A tryptophan on a helix, followed by a loop carrying an isoleucine, an aspartate and a phenylalanine, was the most distinctive residue of the site examined here. The target was DNA polymerase III subunit chi from Comamonadaceae, and the binder was a helical minibinder of 85 residues.

Target sequence: MSQALALPTEVAFHFNAADKLQYAVRLLRKAYAKGARLHVLADAGLSGHLDAELWQSIPGDFVPHCLDMAAPSMLAQSPIVIGPSVLDVDPAVPILVNLDGQLPDPGRIGRYQRVIEVVSTGIQDRELARSRWRWYQSSGIVPVRHDVAAALSSGRRG

Starting binder sequence: MVEFSEEAEEAFLRLEEKLREEGLDDLADFVKRTRDFLKEFYKAVAEQGGKMSEEEIEEWADNLNKALAFFIKLVKARKAEEAAQ

Modelled complex:
Amino acid sequence: MSQALALPTEVAFHFNAADKLQYAVRLLRKAYAKGARLHVLADAGLSGHLDAELWQSIPGDFVPHCLDMAAPSMLAQSPIVIGPSVLDVDPAVPILVNLDGQLPDPGRIGRYQRVIEVVSTGIQDRELARSRWRWYQSSGIVPVRHDVAAALSSGRRG
Amino acid sequence: MVEFSEEAEEAFLRLEEKLREEGLDDLADFVKRTRDFLKEFYKAVAEQGGKMSEEEIEEWADNLNKALAFFIKLVKARKAEEAAQ
């Protein structure tokens, strides 16, 4: 008796991220401050840039993390794991942040309770995001929209 | 005034090299990143005319303590992993 693929319970599209890398840095800082454990799905190039930014961003903000090729003990101790293969990483964590344009592996995405899809302002990135949105809808999930530009104008940064 | 000395930088470089020689590349990478973080911090202090507020100094120290605590966890976990082989 087969079961339907497990799916996350919550999917949110954070769109209009003019600087996807800088938005991810801020998102990860907030998530870590709240005690979250998460994976970041990103290609090797973006993963390297994100890793560097988390180490070299403004004084006062250290965010523990590692890349997905790290030794098993480091993967287990890191609250944030970043890389193109995070869906294969143990132990499981409740949150996935997707910075890539491709749909996360449908056979593995159910490992996460919450998925955050980050979408830049680029035309191609938005087209890829529409494709991912439709897949979630056809699978029975109603994604939520979060306009990054509108959130910034609210002055929550202060 | 907090300054990053040449002796401190050399100590980080030696530790990084030793860890890589022992095959502990993940720990060596952490040491390298910590050194780079401190260099950027001192550069930022210099750009402010060499003065930091007490609040900025405390914030920096708190983050360094978090980094050290994480490093200690990684060292312990890596030793346990090696012993399990």

All structures were predicted, and every statement about binding was inferred from them without measurement. The starting binder, which could not be placed reliably on the target, served as the first working design. Each mutant was built from the working design and replaced it only if predicted to be better.

The L74W+R78K mutant came out behind in the prediction. Both edits lay on binder helix 3, where one put a bulky indole in place of leucine and the other exchanged two positively charged side chains. Neither design had a dependable pose, so contacts could not explain the difference.

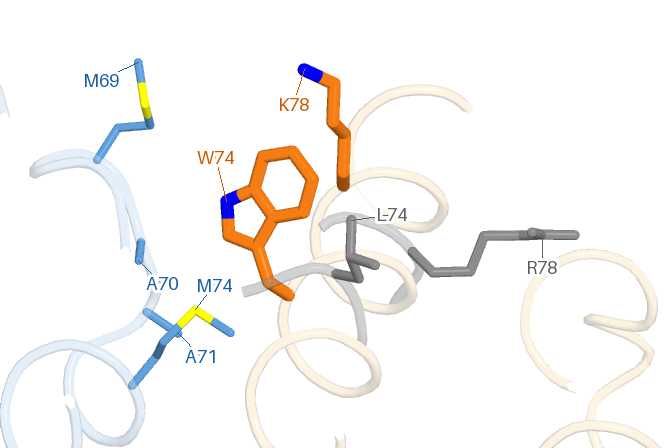
L74W+R78K is shown near target M69, A70, A71 and M74, with old side chains in gray, new ones in orange and target residues in blue. Throughout, dashed lines are the polar contacts of just the one model drawn; the discussion ignores those that don't recur across predictions.

F30W+N63H was predicted to bind worse than the working design. It enlarged an aromatic residue on binder helix 2 and replaced an amide with an imidazole on helix 3. The binder's position remained uncertain, and the effects of the two edits could not be separated.

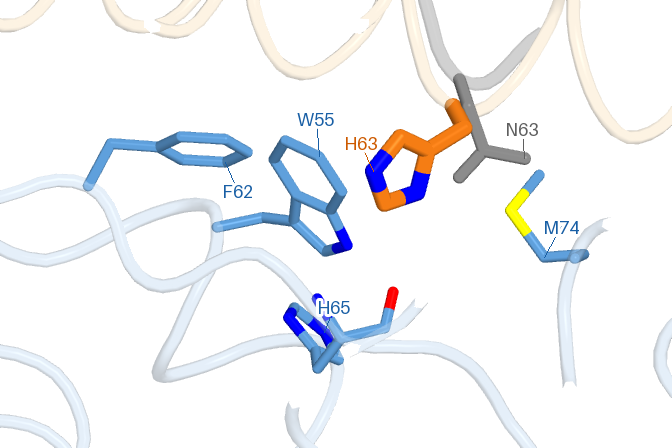
N63H is shown with target W55, F62, H65 and M74.

R33Y was disfavored by the calculation. Tyrosine removed a flexible, positively charged side chain from binder helix 2, but there was no settled interface before or after from which to read the cause.

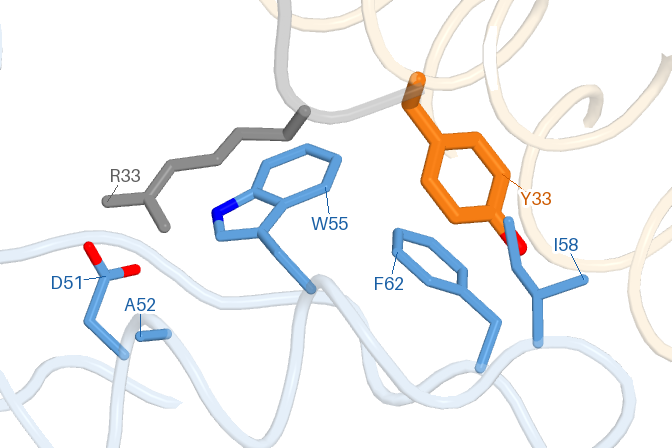
R33Y is shown with target D51, A52, W55, I58 and F62.

With F37L, predicted affinity increased. The binder now took up a well-defined pose, in which L37 on helix 2 rested against I58 in the target loop. The edit kept the position hydrophobic, so the smaller, branched leucine plausibly fitted where the phenyl ring had not. This mutant became the working design.

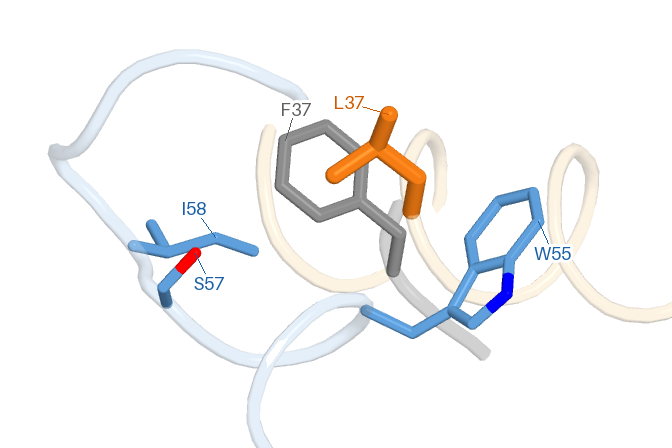
F37L is shown with target W55, S57 and I58.

R33L+W60I+F70M came out far behind in the prediction. In the working design, binder R33 formed a salt bridge with target D51 and lay against target W55. On helix 3, binder W60 met target I58, and binder F70 nestled among target P64, Q77, S78 and P79. The mutant gave up a charge and two aromatic side chains at once and lost its defined pose, a loss that could not be assigned to one edit.

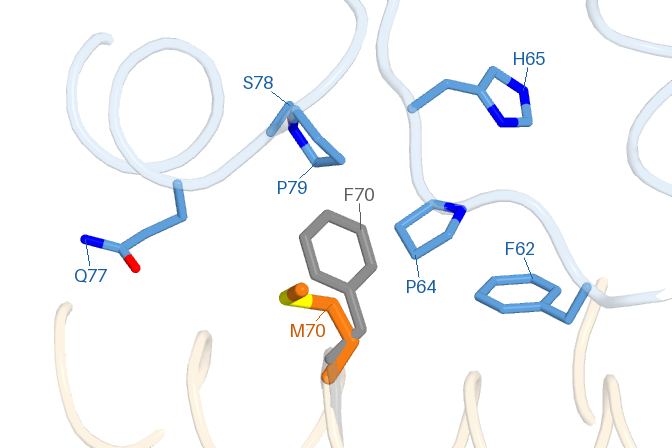
F70M is shown with target F62, P64, H65, Q77, S78 and P79.

For K66V+L74Q, predicted affinity decreased sharply. On helix 3, binder K66 had paired with target D61 and leaned on target F62, while binder L74 had contacted target M74 and Q77. The mutant could not be placed with confidence. Valine cannot form a salt bridge, and glutamine is a more polar neighbor for methionine than leucine is, so either edit may have contributed.

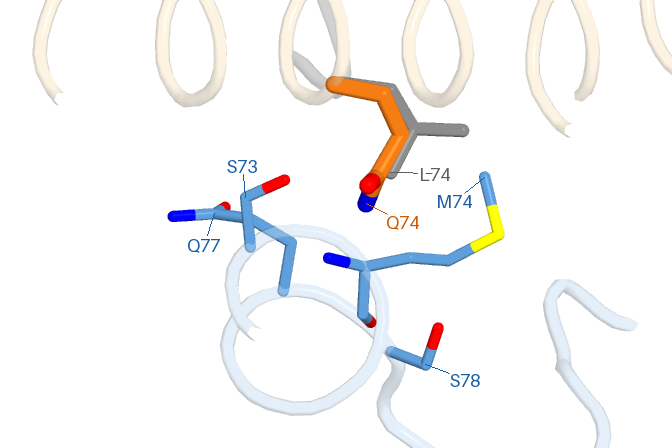
L74Q is shown with target S73, M74, Q77 and S78.

F30I+T34Q was strongly disfavored by the calculation. On helix 2, binder F30 had sat against the rings of target W55 and F62, whereas binder T34 had only grazed that tryptophan. No reliable interface remained. Isoleucine may have filled the aromatic patch poorly, or the longer glutamine may have crowded it.

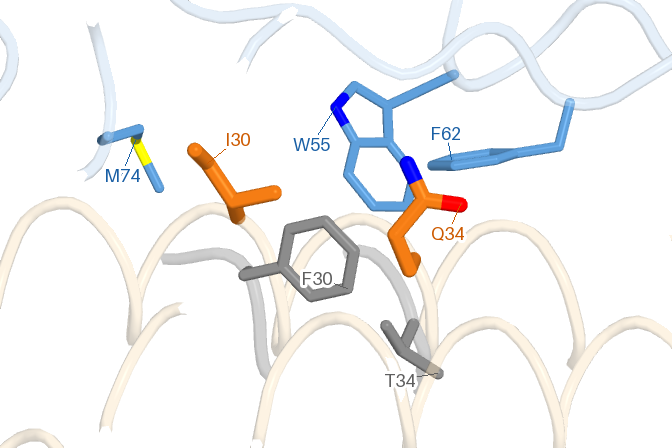
F30I+T34Q is shown with target W55, F62 and M74.

The R33F mutant was predicted to bind far worse. This edit alone removed the arginine that bridged to target D51 and lay on target W55, and the defined pose disappeared. A phenyl ring could in principle pack against tryptophan but cannot pair with aspartate. The positive charge therefore seemed important, an inference consistent with the earlier tyrosine and leucine mutants at this position.

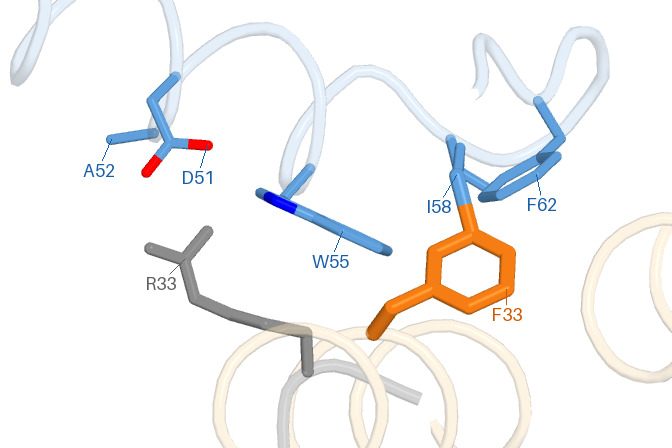
R33F is shown with target D51, A52, W55, I58 and F62.

F30Y+L74M+A77E fell far behind the working design in the prediction. Binder F30 had contacted target W55 and F62, binder L74 target M74 and Q77, and binder A77 that same glutamine. The edits brought a hydroxyl, a more flexible chain and a negative charge to these packing positions, and the pose became uncertain. Burying the new polar groups may have been costly, although no edit was tested alone.

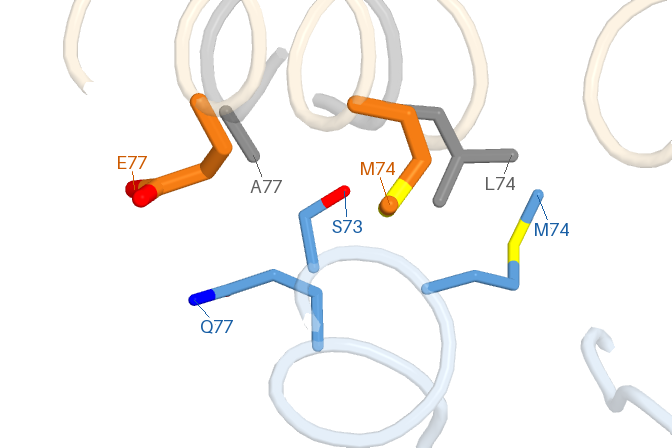
Binder edits L74M+A77E are shown with target S73, M74 and Q77.

With K66Y+A77L, predicted affinity decreased greatly. Tyrosine at binder position 66 could not reproduce the lysine's salt bridge to target D61, and leucine added bulk where binder A77 had fitted against target Q77. The mutant had no dependable pose. Both replacements of K66 had removed its charge, but each came with a second edit, so the case for that charge was only suggestive.

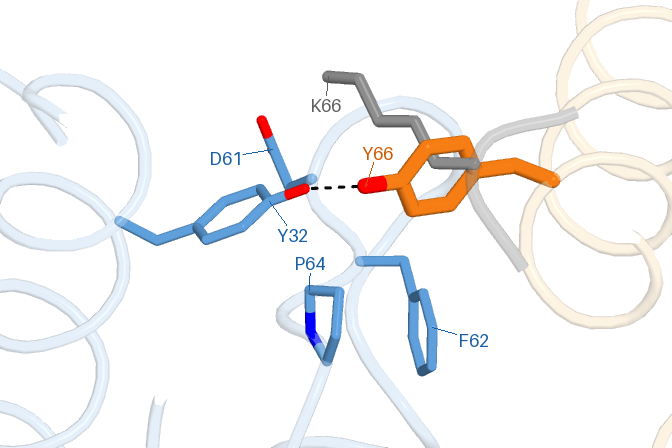
K66Y is shown with target Y32, D61, F62 and P64.

The calculation strongly disfavored R33Q+A67Q. Glutamine kept binder position 33 polar but lacked the charge that had complemented target D51. On helix 3, the other glutamine put an amide where the methyl group of binder A67 had touched target F62. The binder no longer docked reliably, which agreed with the other R33 replacements, though the edit at position 67 may also have mattered.

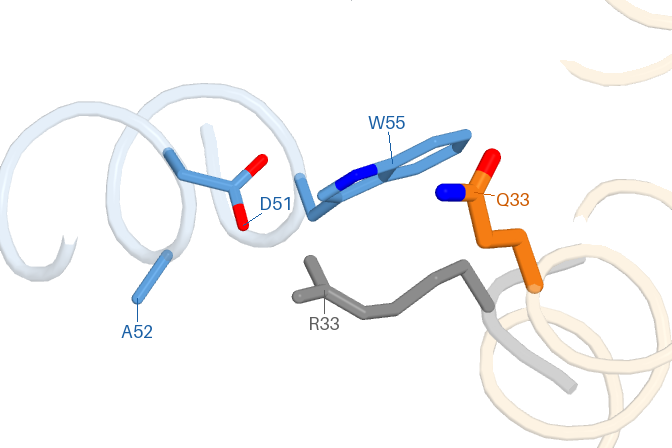
R33Q is shown with target D51, A52 and W55.

N63D+L74P was predicted to bind much worse. Binder N63 had hydrogen-bonded to the backbone of target G60 and F62 while resting against target D61 and F62. Aspartate removed the side-chain hydrogen-bond donor and set a negative charge beside target D61. Proline replaced the leucine that met target M74 and Q77, and probably strained helix 3. Either change could have accounted for the loss of a defined pose.

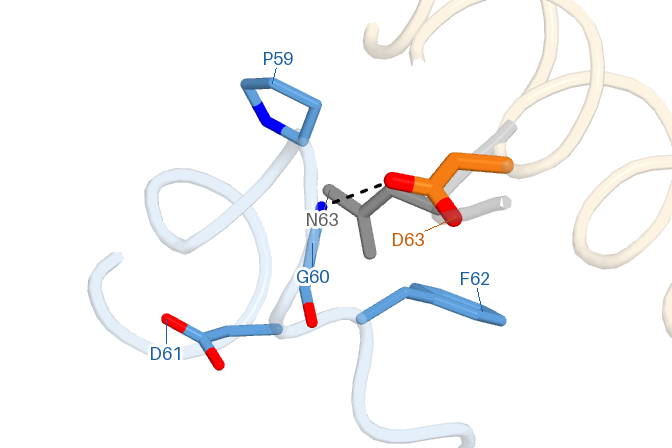
N63D is shown with target P59, G60, D61 and F62.

L38I+A67V came out ahead in the prediction. Binder position 38, on helix 2, made no consistent target contact as either leucine or isoleucine. Binder V67 lay against target F62, as alanine had, and its larger nonpolar surface may have covered the ring more fully. An indirect effect of I38 could not be excluded. Both edits were carried into the working design.

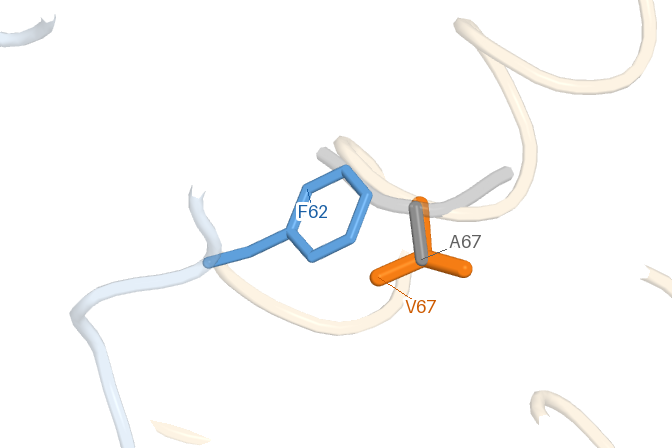
A67V is shown with target F62.

D26E+F30L+A77V produced a large decrease in predicted affinity. On helix 2, binder D26 had hydrogen-bonded to the backbone of target A71 and touched target M74. Binder F30 had met target W55 and F62, and binder A77 had met target Q77. Each edit preserved charge or hydrophobicity, yet the pose became unreliable, suggesting that length or shape mattered at one or more of these positions.

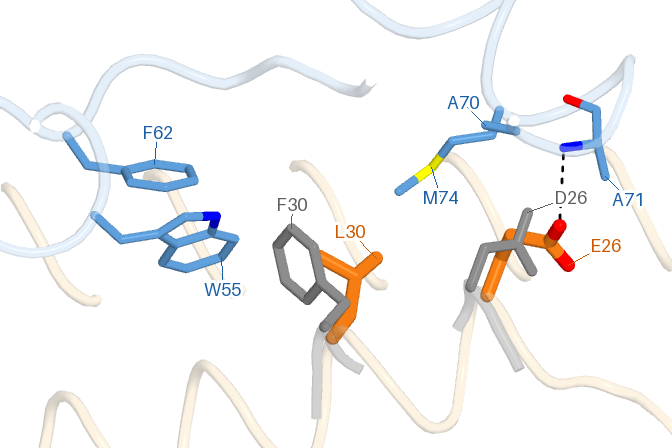
D26E+F30L is shown with target W55, F62, A70, A71 and M74.

A77V+E81D was heavily disfavored by the calculation. Near the end of helix 3, binder A77 had abutted target Q77, and binder E81 had touched and hydrogen-bonded to target S73. The mutant had no settled placement. Valine is bulkier and less suited to helices than alanine, while aspartate has a shorter reach than glutamate. Every mutant that enlarged position 77 had fared poorly, though always with other edits present.

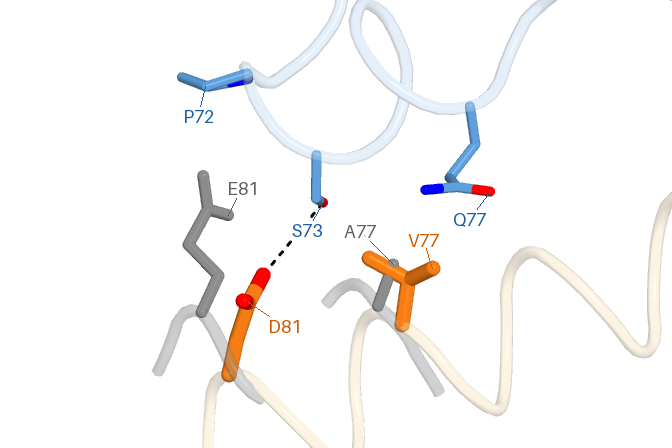
A77V+E81D is shown with target P72, S73 and Q77.

L24F+V31G+E59K was predicted to bind better than the working design. Binder positions 24, in a loop, and 31, on helix 2, had no persistent target contact before or after. On helix 3, binder E59 had brushed target P59 and G60, whereas K59 made no lasting contact. Binder F30 also lost its contact with target F62. These changes did not explain the gain, which may have arisen from altered packing or charge within the binder. All three edits were retained.

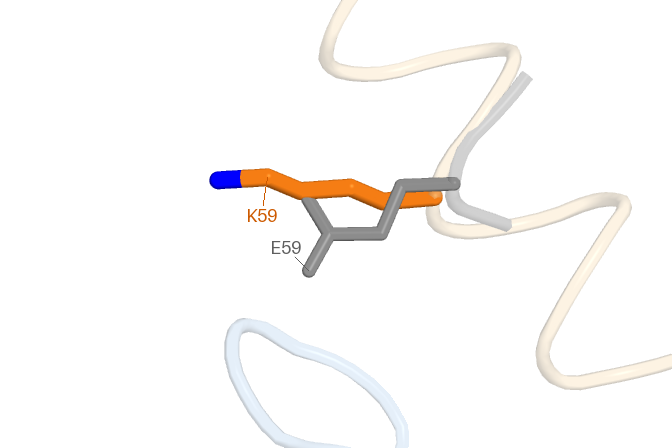
E59K is shown with no target residue close enough to be drawn.

This mutant was the best design overall. It carried L24F+V31G+F37L+L38I+E59K+A67V, had a confidently modelled interface, and was predicted to bind far better than the starting binder.

Final binder sequence: MVEFSEEAEEAFLRLEEKLREEGFDDLADFGKRTRDLIKEFYKAVAEQGGKMSEEEIEKWADNLNKVLAFFIKLVKARKAEEAAQ

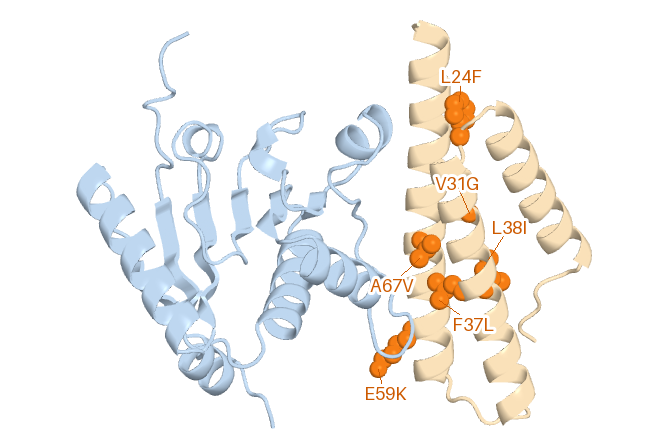
The whole final complex is shown with the target in pale blue, the binder in pale orange and side chains that differ from the start as orange spheres.

Taken together, the predictions favored a binder whose helices 2 and 3 presented a nonpolar face to target W55, I58 and F62. In the final model, binder F30 met target W55, binder W60 met target I58, and binder V67 lay against target W55 and F62. Binder F70 packed among target F62, P64, H65 and S78. Leucine was favored over phenylalanine at binder position 37, although it was not among the final contacts.

Around this face, the favored designs kept complementary polar groups. Binder R33 paired with target D51, the preference best supported by single edits, and binder K66 paired with target D61. The neutral amide of binder N63 hydrogen-bonded to the backbone of target F62. Farther along, binder D26 and L74 contacted target M74, binder K73, L74 and the small A77 met target Q77, and binder R78 hydrogen-bonded to target S73.

The calculation disfavored mutants that removed the positive charge at binder position 33 or 66, replaced the aromatic residue at 30, 60 or 70, made 63 acidic or 67 polar, replaced L74 or enlarged A77. Most of these cautions rested on combined edits and were less certain for any one position. The predictions favored keeping the salt bridges and aromatic side chains in place, with modest aliphatic residues at binder positions 37 and 67.